Mutations in a minibinder against a Lambda NinG family protein

The target was a Lambda NinG family protein from a marine sediment metagenome, possibly a single domain of it.

Target sequence: MSKKHGLRYWKKKAWFEFSRYIRLRDAIKTTHTKDRVLCCTCGKEYPAFGIGCVQAGHFVPGRGNAILFEIYGCHAQCYNCNITKKGAWPEYMEFMLKEYDRYAVDELLKMNKTVKKYTPVELEEKRDEYKQMYNDLKEL

Starting binder sequence: MSSREKRALKLRLRRFFRELVRRLRRGGPSRSSVSAALREIAEETQEILEEADEGDTRFRRQIIEQSALFAILIRQLAR

All structures and binding outcomes here were computed, and none was tested by experiment.

1. The first candidate carried Arg14Tyr, Arg25Lys, Glu65Asp and Leu69Val. Binder Arg14 and Glu65 had formed salt bridges with target Asp136 and Lys29, Leu69 had packed against target Arg25, Ile28, Lys29 and Leu137, and the binder's Arg25 had been peripheral. Predicted binding was reduced, so the starting design remained the parent sequence. Asp65 paired with target Arg25 and Lys29, but Tyr14 lost the salt bridge and Val69 missed target Ile28, either a plausible cost.

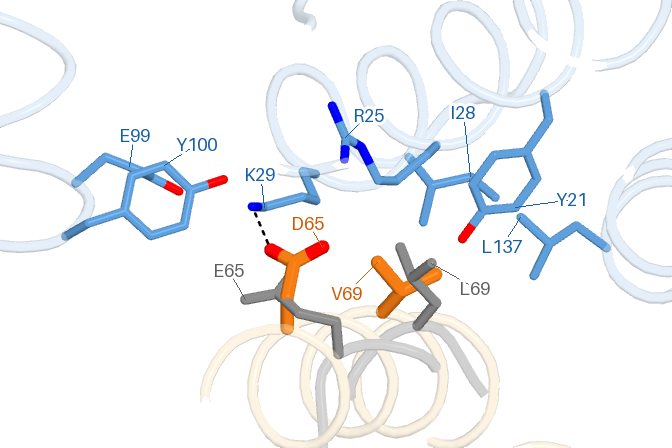
Leu69Val and Glu65Asp near target Arg25, Ile28 and Lys29, with old side chains gray, new ones orange and target residues blue. In every panel, a dashed line is a polar contact in that particular model; the text counts only contacts that most of the models share.

2. Arg58Val and Arg61Val replaced arginines that had, respectively, grazed and packed against target Tyr72. Predicted binding was essentially unchanged, and the parent was kept. Both valines lay against that ring, with Val58 also reaching target Met111 and Val61 target Tyr100. Neither positive charge appeared essential.

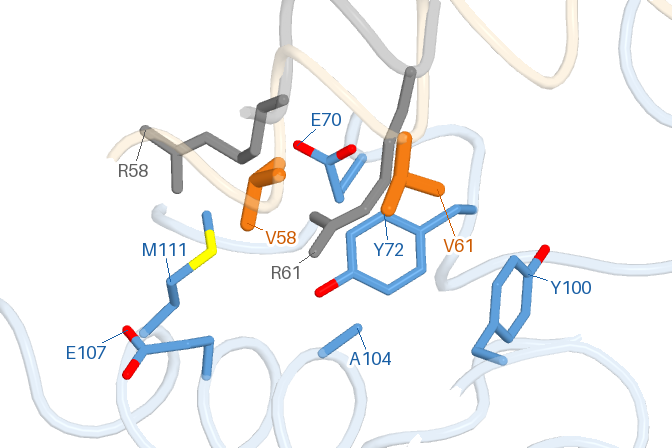
Arg58Val and Arg61Val beside target Tyr72, Tyr100 and Met111.

3. Arg58Tyr and Arg61Asn altered the same pair, while Leu73Phe enlarged a contact with target Ile28, Leu137 and Leu140. The predicted effect was strongly negative. No reliable binding mode emerged, leaving the cause unresolved.

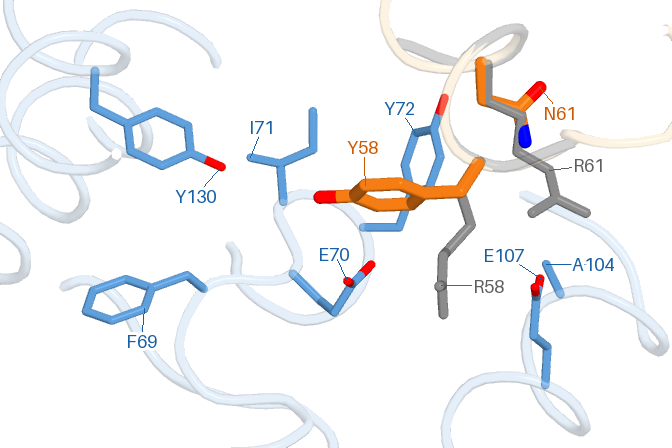
Arg58Tyr and Arg61Asn near target Glu70 and Tyr72, superimposed on the parent's pose.

4. Lys10Tyr, Gln62Ala and Leu69Val changed a salt bridge to target Glu129, a backbone hydrogen bond with target Tyr72 and the packing around target Ile28. This candidate was inferior by the score. Tyr10 found target Met133 and Asp136, but both polar links disappeared and binder Glu65 lay near the like-charged target Asp26, perhaps outweighing the gain.

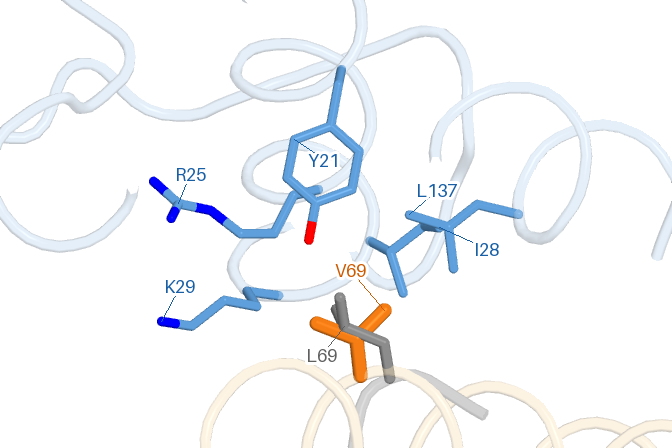
Leu69Val among target Arg25, Ile28, Lys29 and Leu137.

5. Lys10Met, Arg58Gln and Leu73Lys replaced the partner of target Glu129, a marginal arginine and the leucine on target Ile28, Leu137 and Leu140. Predicted binding was reduced. Met10 made no lasting contact, and Gln58 stayed marginal. Lys73 kept the leucine's neighbours, but its charge probably suited that nonpolar patch poorly.

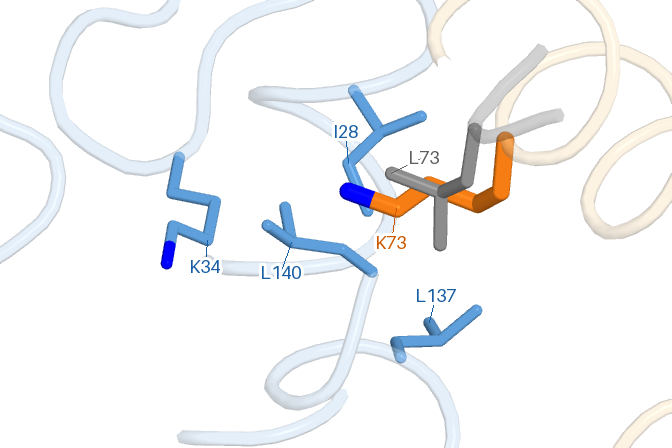
Leu73Lys beside target Ile28, Leu137 and Leu140.

6. Arg58Leu was combined with Leu69Lys, at the leucine resting on target Arg25, Ile28, Lys29 and Leu137. Predicted binding fell sharply, and the binder could not be placed reliably. A lysine between hydrophobic side chains and two positive charges was the likelier cause.

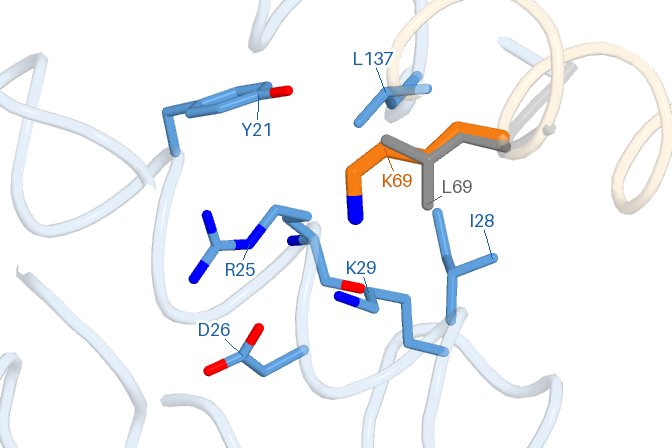
Leu69Lys near target Arg25, Ile28 and Lys29, overlaid on the parent's pose.

7. Arg58Lys, Arg61Leu and Glu65Met changed both arginines near target Tyr72 and the glutamate paired with target Lys29. The predicted effect was negative. All three new side chains packed on that tyrosine, and Lys58 formed a salt bridge with target Glu70. These gains may not have repaid the loss of Glu65's charge.

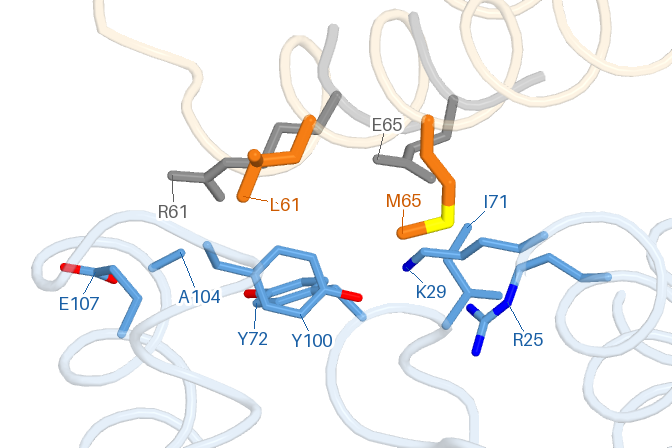
Glu65Met and Arg61Leu near target Arg25, Lys29, Tyr72 and Tyr100.

8. Arg14Leu, Gln66Ala and Ile72Ala replaced residues that had engaged target Asp136, Tyr21, and Ile28 with His32, respectively. The candidate was far inferior by the score and had no dependable pose. Giving up a salt bridge, a hydrogen bond and nonpolar bulk together was probably too costly.

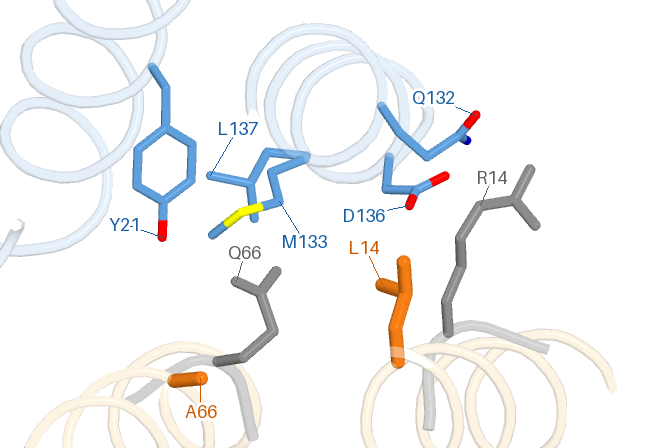
Arg14Leu and Gln66Ala near target Tyr21, Gln132 and Asp136.

9. Arg14Asn, Thr57Tyr and Arg61Met altered the partner of target Asp136, a threonine without stable contacts and the arginine on target Tyr72. Predicted binding was reduced. Tyr57 reached target Tyr103 and Met61 shifted to target Tyr100, but the short, neutral Asn14 only brushed the surface, a likely liability.

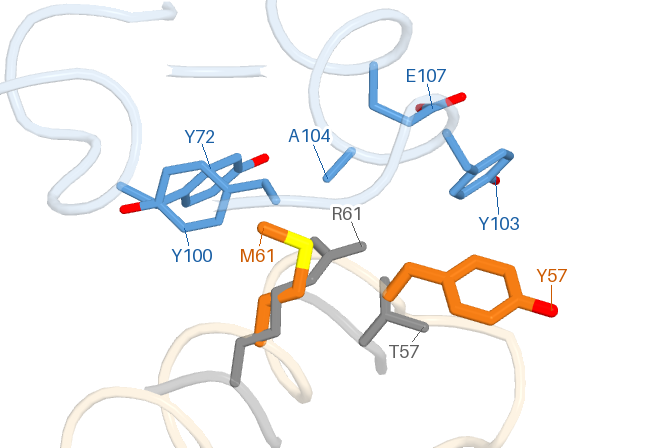
Arg61Met and Thr57Tyr near target Tyr72, Tyr100 and Tyr103.

10. Lys10Gln and Arg58His replaced the lysine paired with target Glu129 and the arginine skimming target Tyr72. Predicted binding stayed about level, and the parent was retained. His58 made a backbone hydrogen bond with target Tyr72 and packed on target Glu107 and Leu108, possibly offsetting the lost salt bridge.

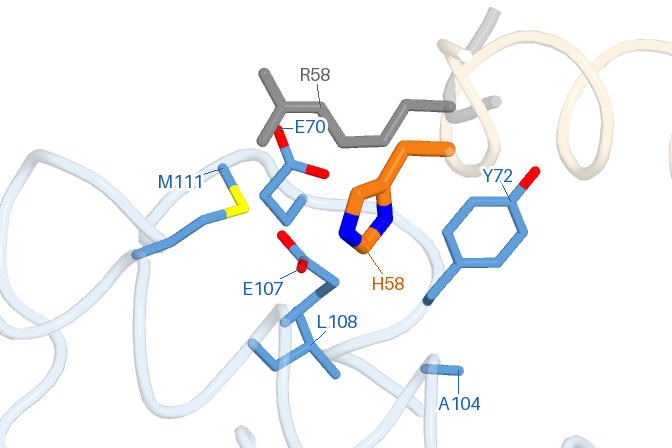
Arg58His beside target Tyr72, Glu107 and Leu108.

11. Val21Gly, Leu69Ile and Gln76Glu involved a valine on target Leu140, the leucine by target Ile28 and a glutamine just reaching target His32. Predicted binding was improved, and this became the parent sequence. Ile69 preserved the leucine's contacts, while Gly21 gave up packing. Glu76 hydrogen-bonded to target His32 and binder Glu65 to target Tyr100, which may explain the gain.

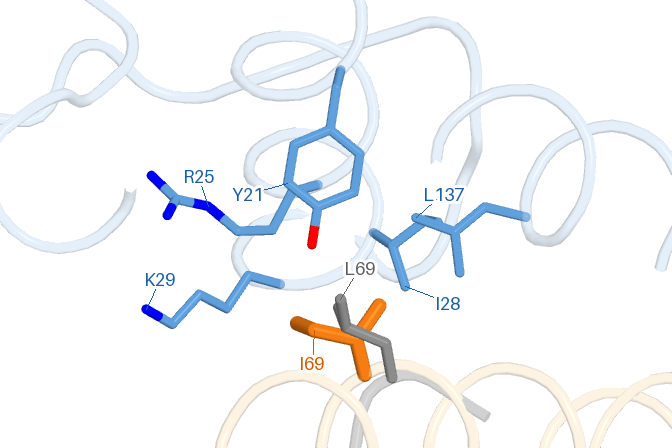
Leu69Ile among target Arg25, Ile28, Lys29 and Leu137.

12. Next came Arg61Val, Glu65Tyr and Gln66Ile. In the new parent, Arg61 had paired with target Glu107, Glu65 with target Arg25 and Lys29, and Gln66 had rested on target Met133. The predicted effect was strongly negative. All three replacements packed against the target, but the salt bridges were gone. Since Val61 had been tolerated earlier, Tyr65 and Ile66 were the stronger suspects.

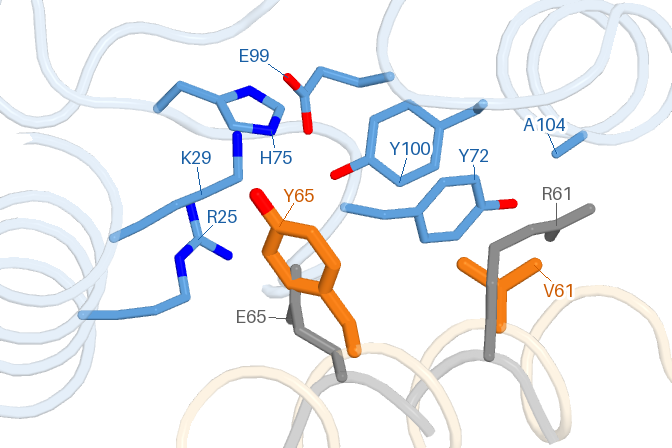
Glu65Tyr and Arg61Val near target Arg25, Lys29, Tyr72 and Tyr100.

13. Lys10Trp, Arg25Lys, Arg61Ile and Ile69Val changed binder residues that had contacted target Glu129, Glu139 (faintly), Glu107 and Ile28, respectively. Superior by the score, the candidate became the parent. Trp10 hydrogen-bonded to target Glu129 and covered target Met133, while Lys25 bonded to the backbone of target Glu139. Ile61 lay on target Tyr72 and Tyr100. Better packing plausibly replaced the lost ion pairs, and Val69's presence in inferior candidates too suggested that context mattered.

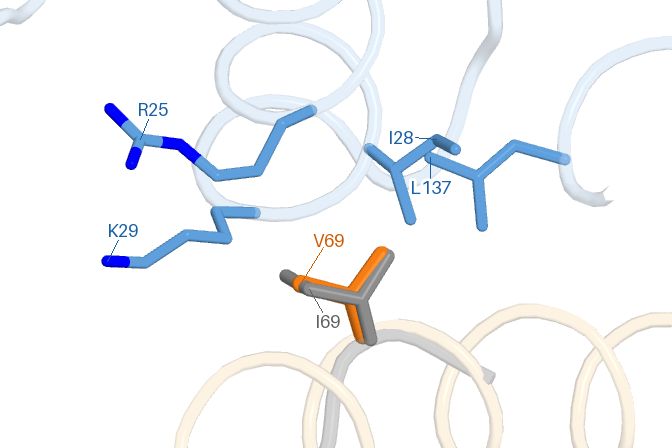
Ile69Val beside target Ile28, Lys29 and Leu137.

14. Ile61Val and Phe70Trp altered the residues on the target's Tyr72 and Tyr100 pair and on its Leu140. Predicted binding improved, and both mutations were carried forward. Val61 kept both tyrosines, while Trp70 spread across target Asp136, Leu137 and Leu140, and binder Arg14 switched its salt bridge to target Glu129. The broader ring was a likely contributor, though it was not tested alone.

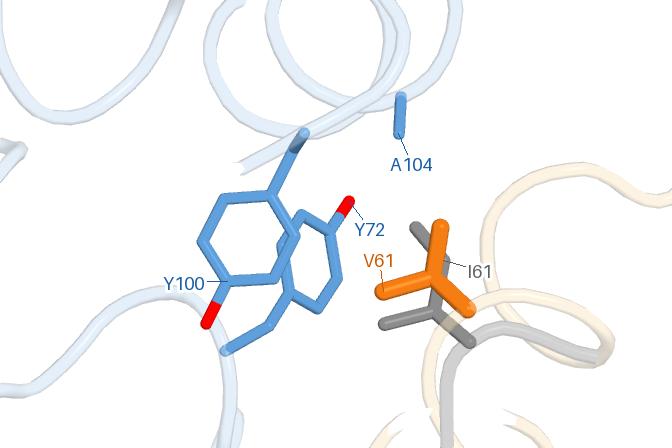
Ile61Val beside target Tyr72 and Tyr100.

15. Gln62Asn and Leu73Phe changed a glutamine grazing target Glu70 and the leucine on target Ile28, Leu137 and Leu140. Predicted binding was reduced. Asn62 gained a hydrogen bond to target Glu70 and Phe73 additionally reached target Lys34, so the contacts did not explain the decline.

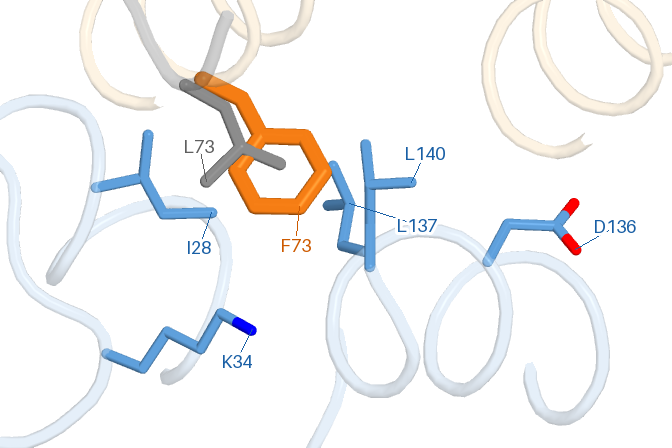
Leu73Phe near target Ile28, Lys34, Leu137 and Leu140.

16. Glu65Thr and Val69Glu replaced two residues facing target Arg25 and Lys29, while Ile74Trp and Leu77Tyr enlarged two near target Leu140. The candidate proved far inferior by the score, with no credible complex. Losing the salt bridges while placing a charge against target Ile28 and Leu137 may have been responsible.

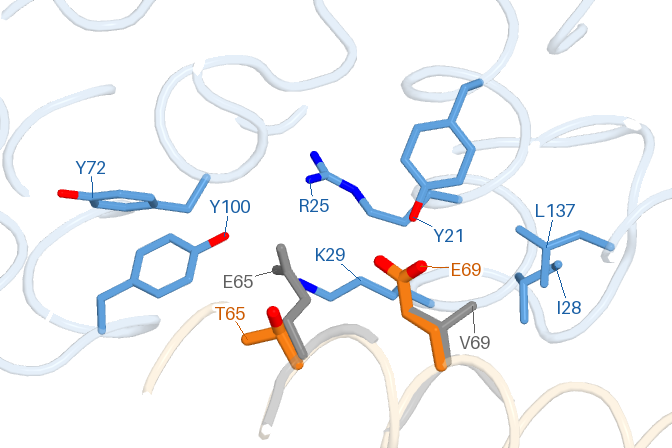
Val69Glu and Glu65Thr near target Arg25, Ile28 and Lys29, laid onto the parent's pose.

17. Thr57Ile, Glu65Thr and Ile72Val altered contacts with target Tyr103 and Ala104, Arg25 and Lys29, and Ile28 and His32, respectively. The predicted effect was negative. The binder adopted another pose, with Ile57 and Thr65 making no stable contact and Val72 on target Leu140. This suggested that the original residues had helped fix its orientation.

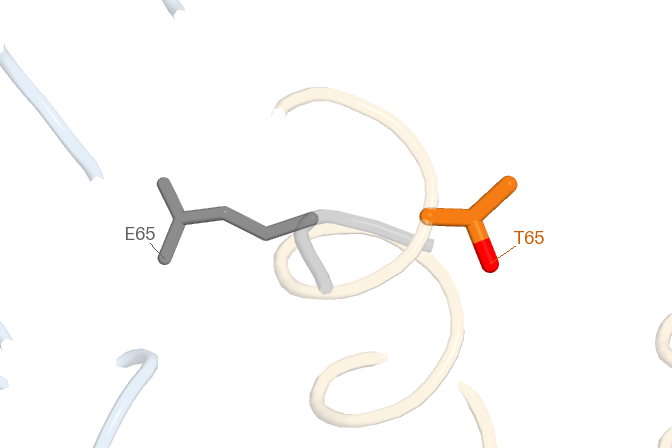
Glu65Thr, with the parent binder laid onto the new pose and no target residue near enough to draw.

Candidate 14 was the best overall, with a confidently modelled interface and predicted binding far superior to the start. It retained Lys10Trp, Val21Gly, Arg25Lys, Arg61Val, Leu69Val, Phe70Trp and Gln76Glu.

Final binder sequence: MSSREKRALWLRLRRFFRELGRRLKRGGPSRSSVSAALREIAEETQEILEEADEGDTRFRVQIIEQSAVWAILIRELAR

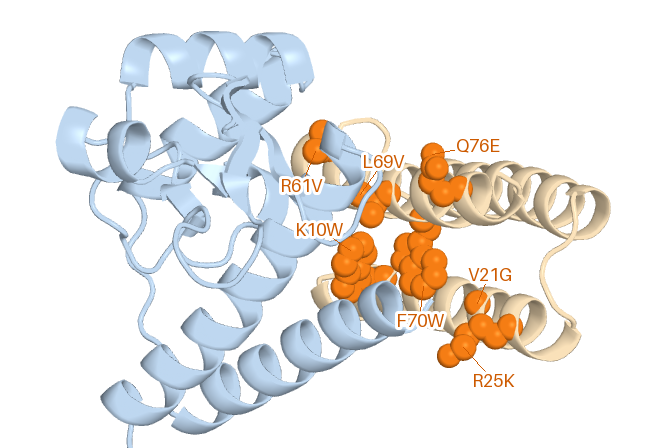
The final complex, with the target pale blue, the binder pale orange and side chains differing from the start as orange spheres.

The predictions favored a nonpolar face on the binder's third helix: aliphatic residues at 69, 72 and 73 and tryptophan at 70, together covering target Ile28, Leu137 and Leu140. They also favored valine or isoleucine at 61 against target Tyr72 and Tyr100. Around this packing, Glu65 paired with target Arg25 and Lys29, Gln66 bonded to target Tyr21, and Glu76 to target His32. On the first helix, Trp10 covered target Met133, and arginines at 7, 14 and 18 met target Glu129 and Asp136.

The predictions disfavored charge at binder positions 69 and 73, phenylalanine at 73, and replacement of Arg14, Gln62, Glu65, Gln66 or Ile72. Because every candidate combined mutations, these preferences remained inferences.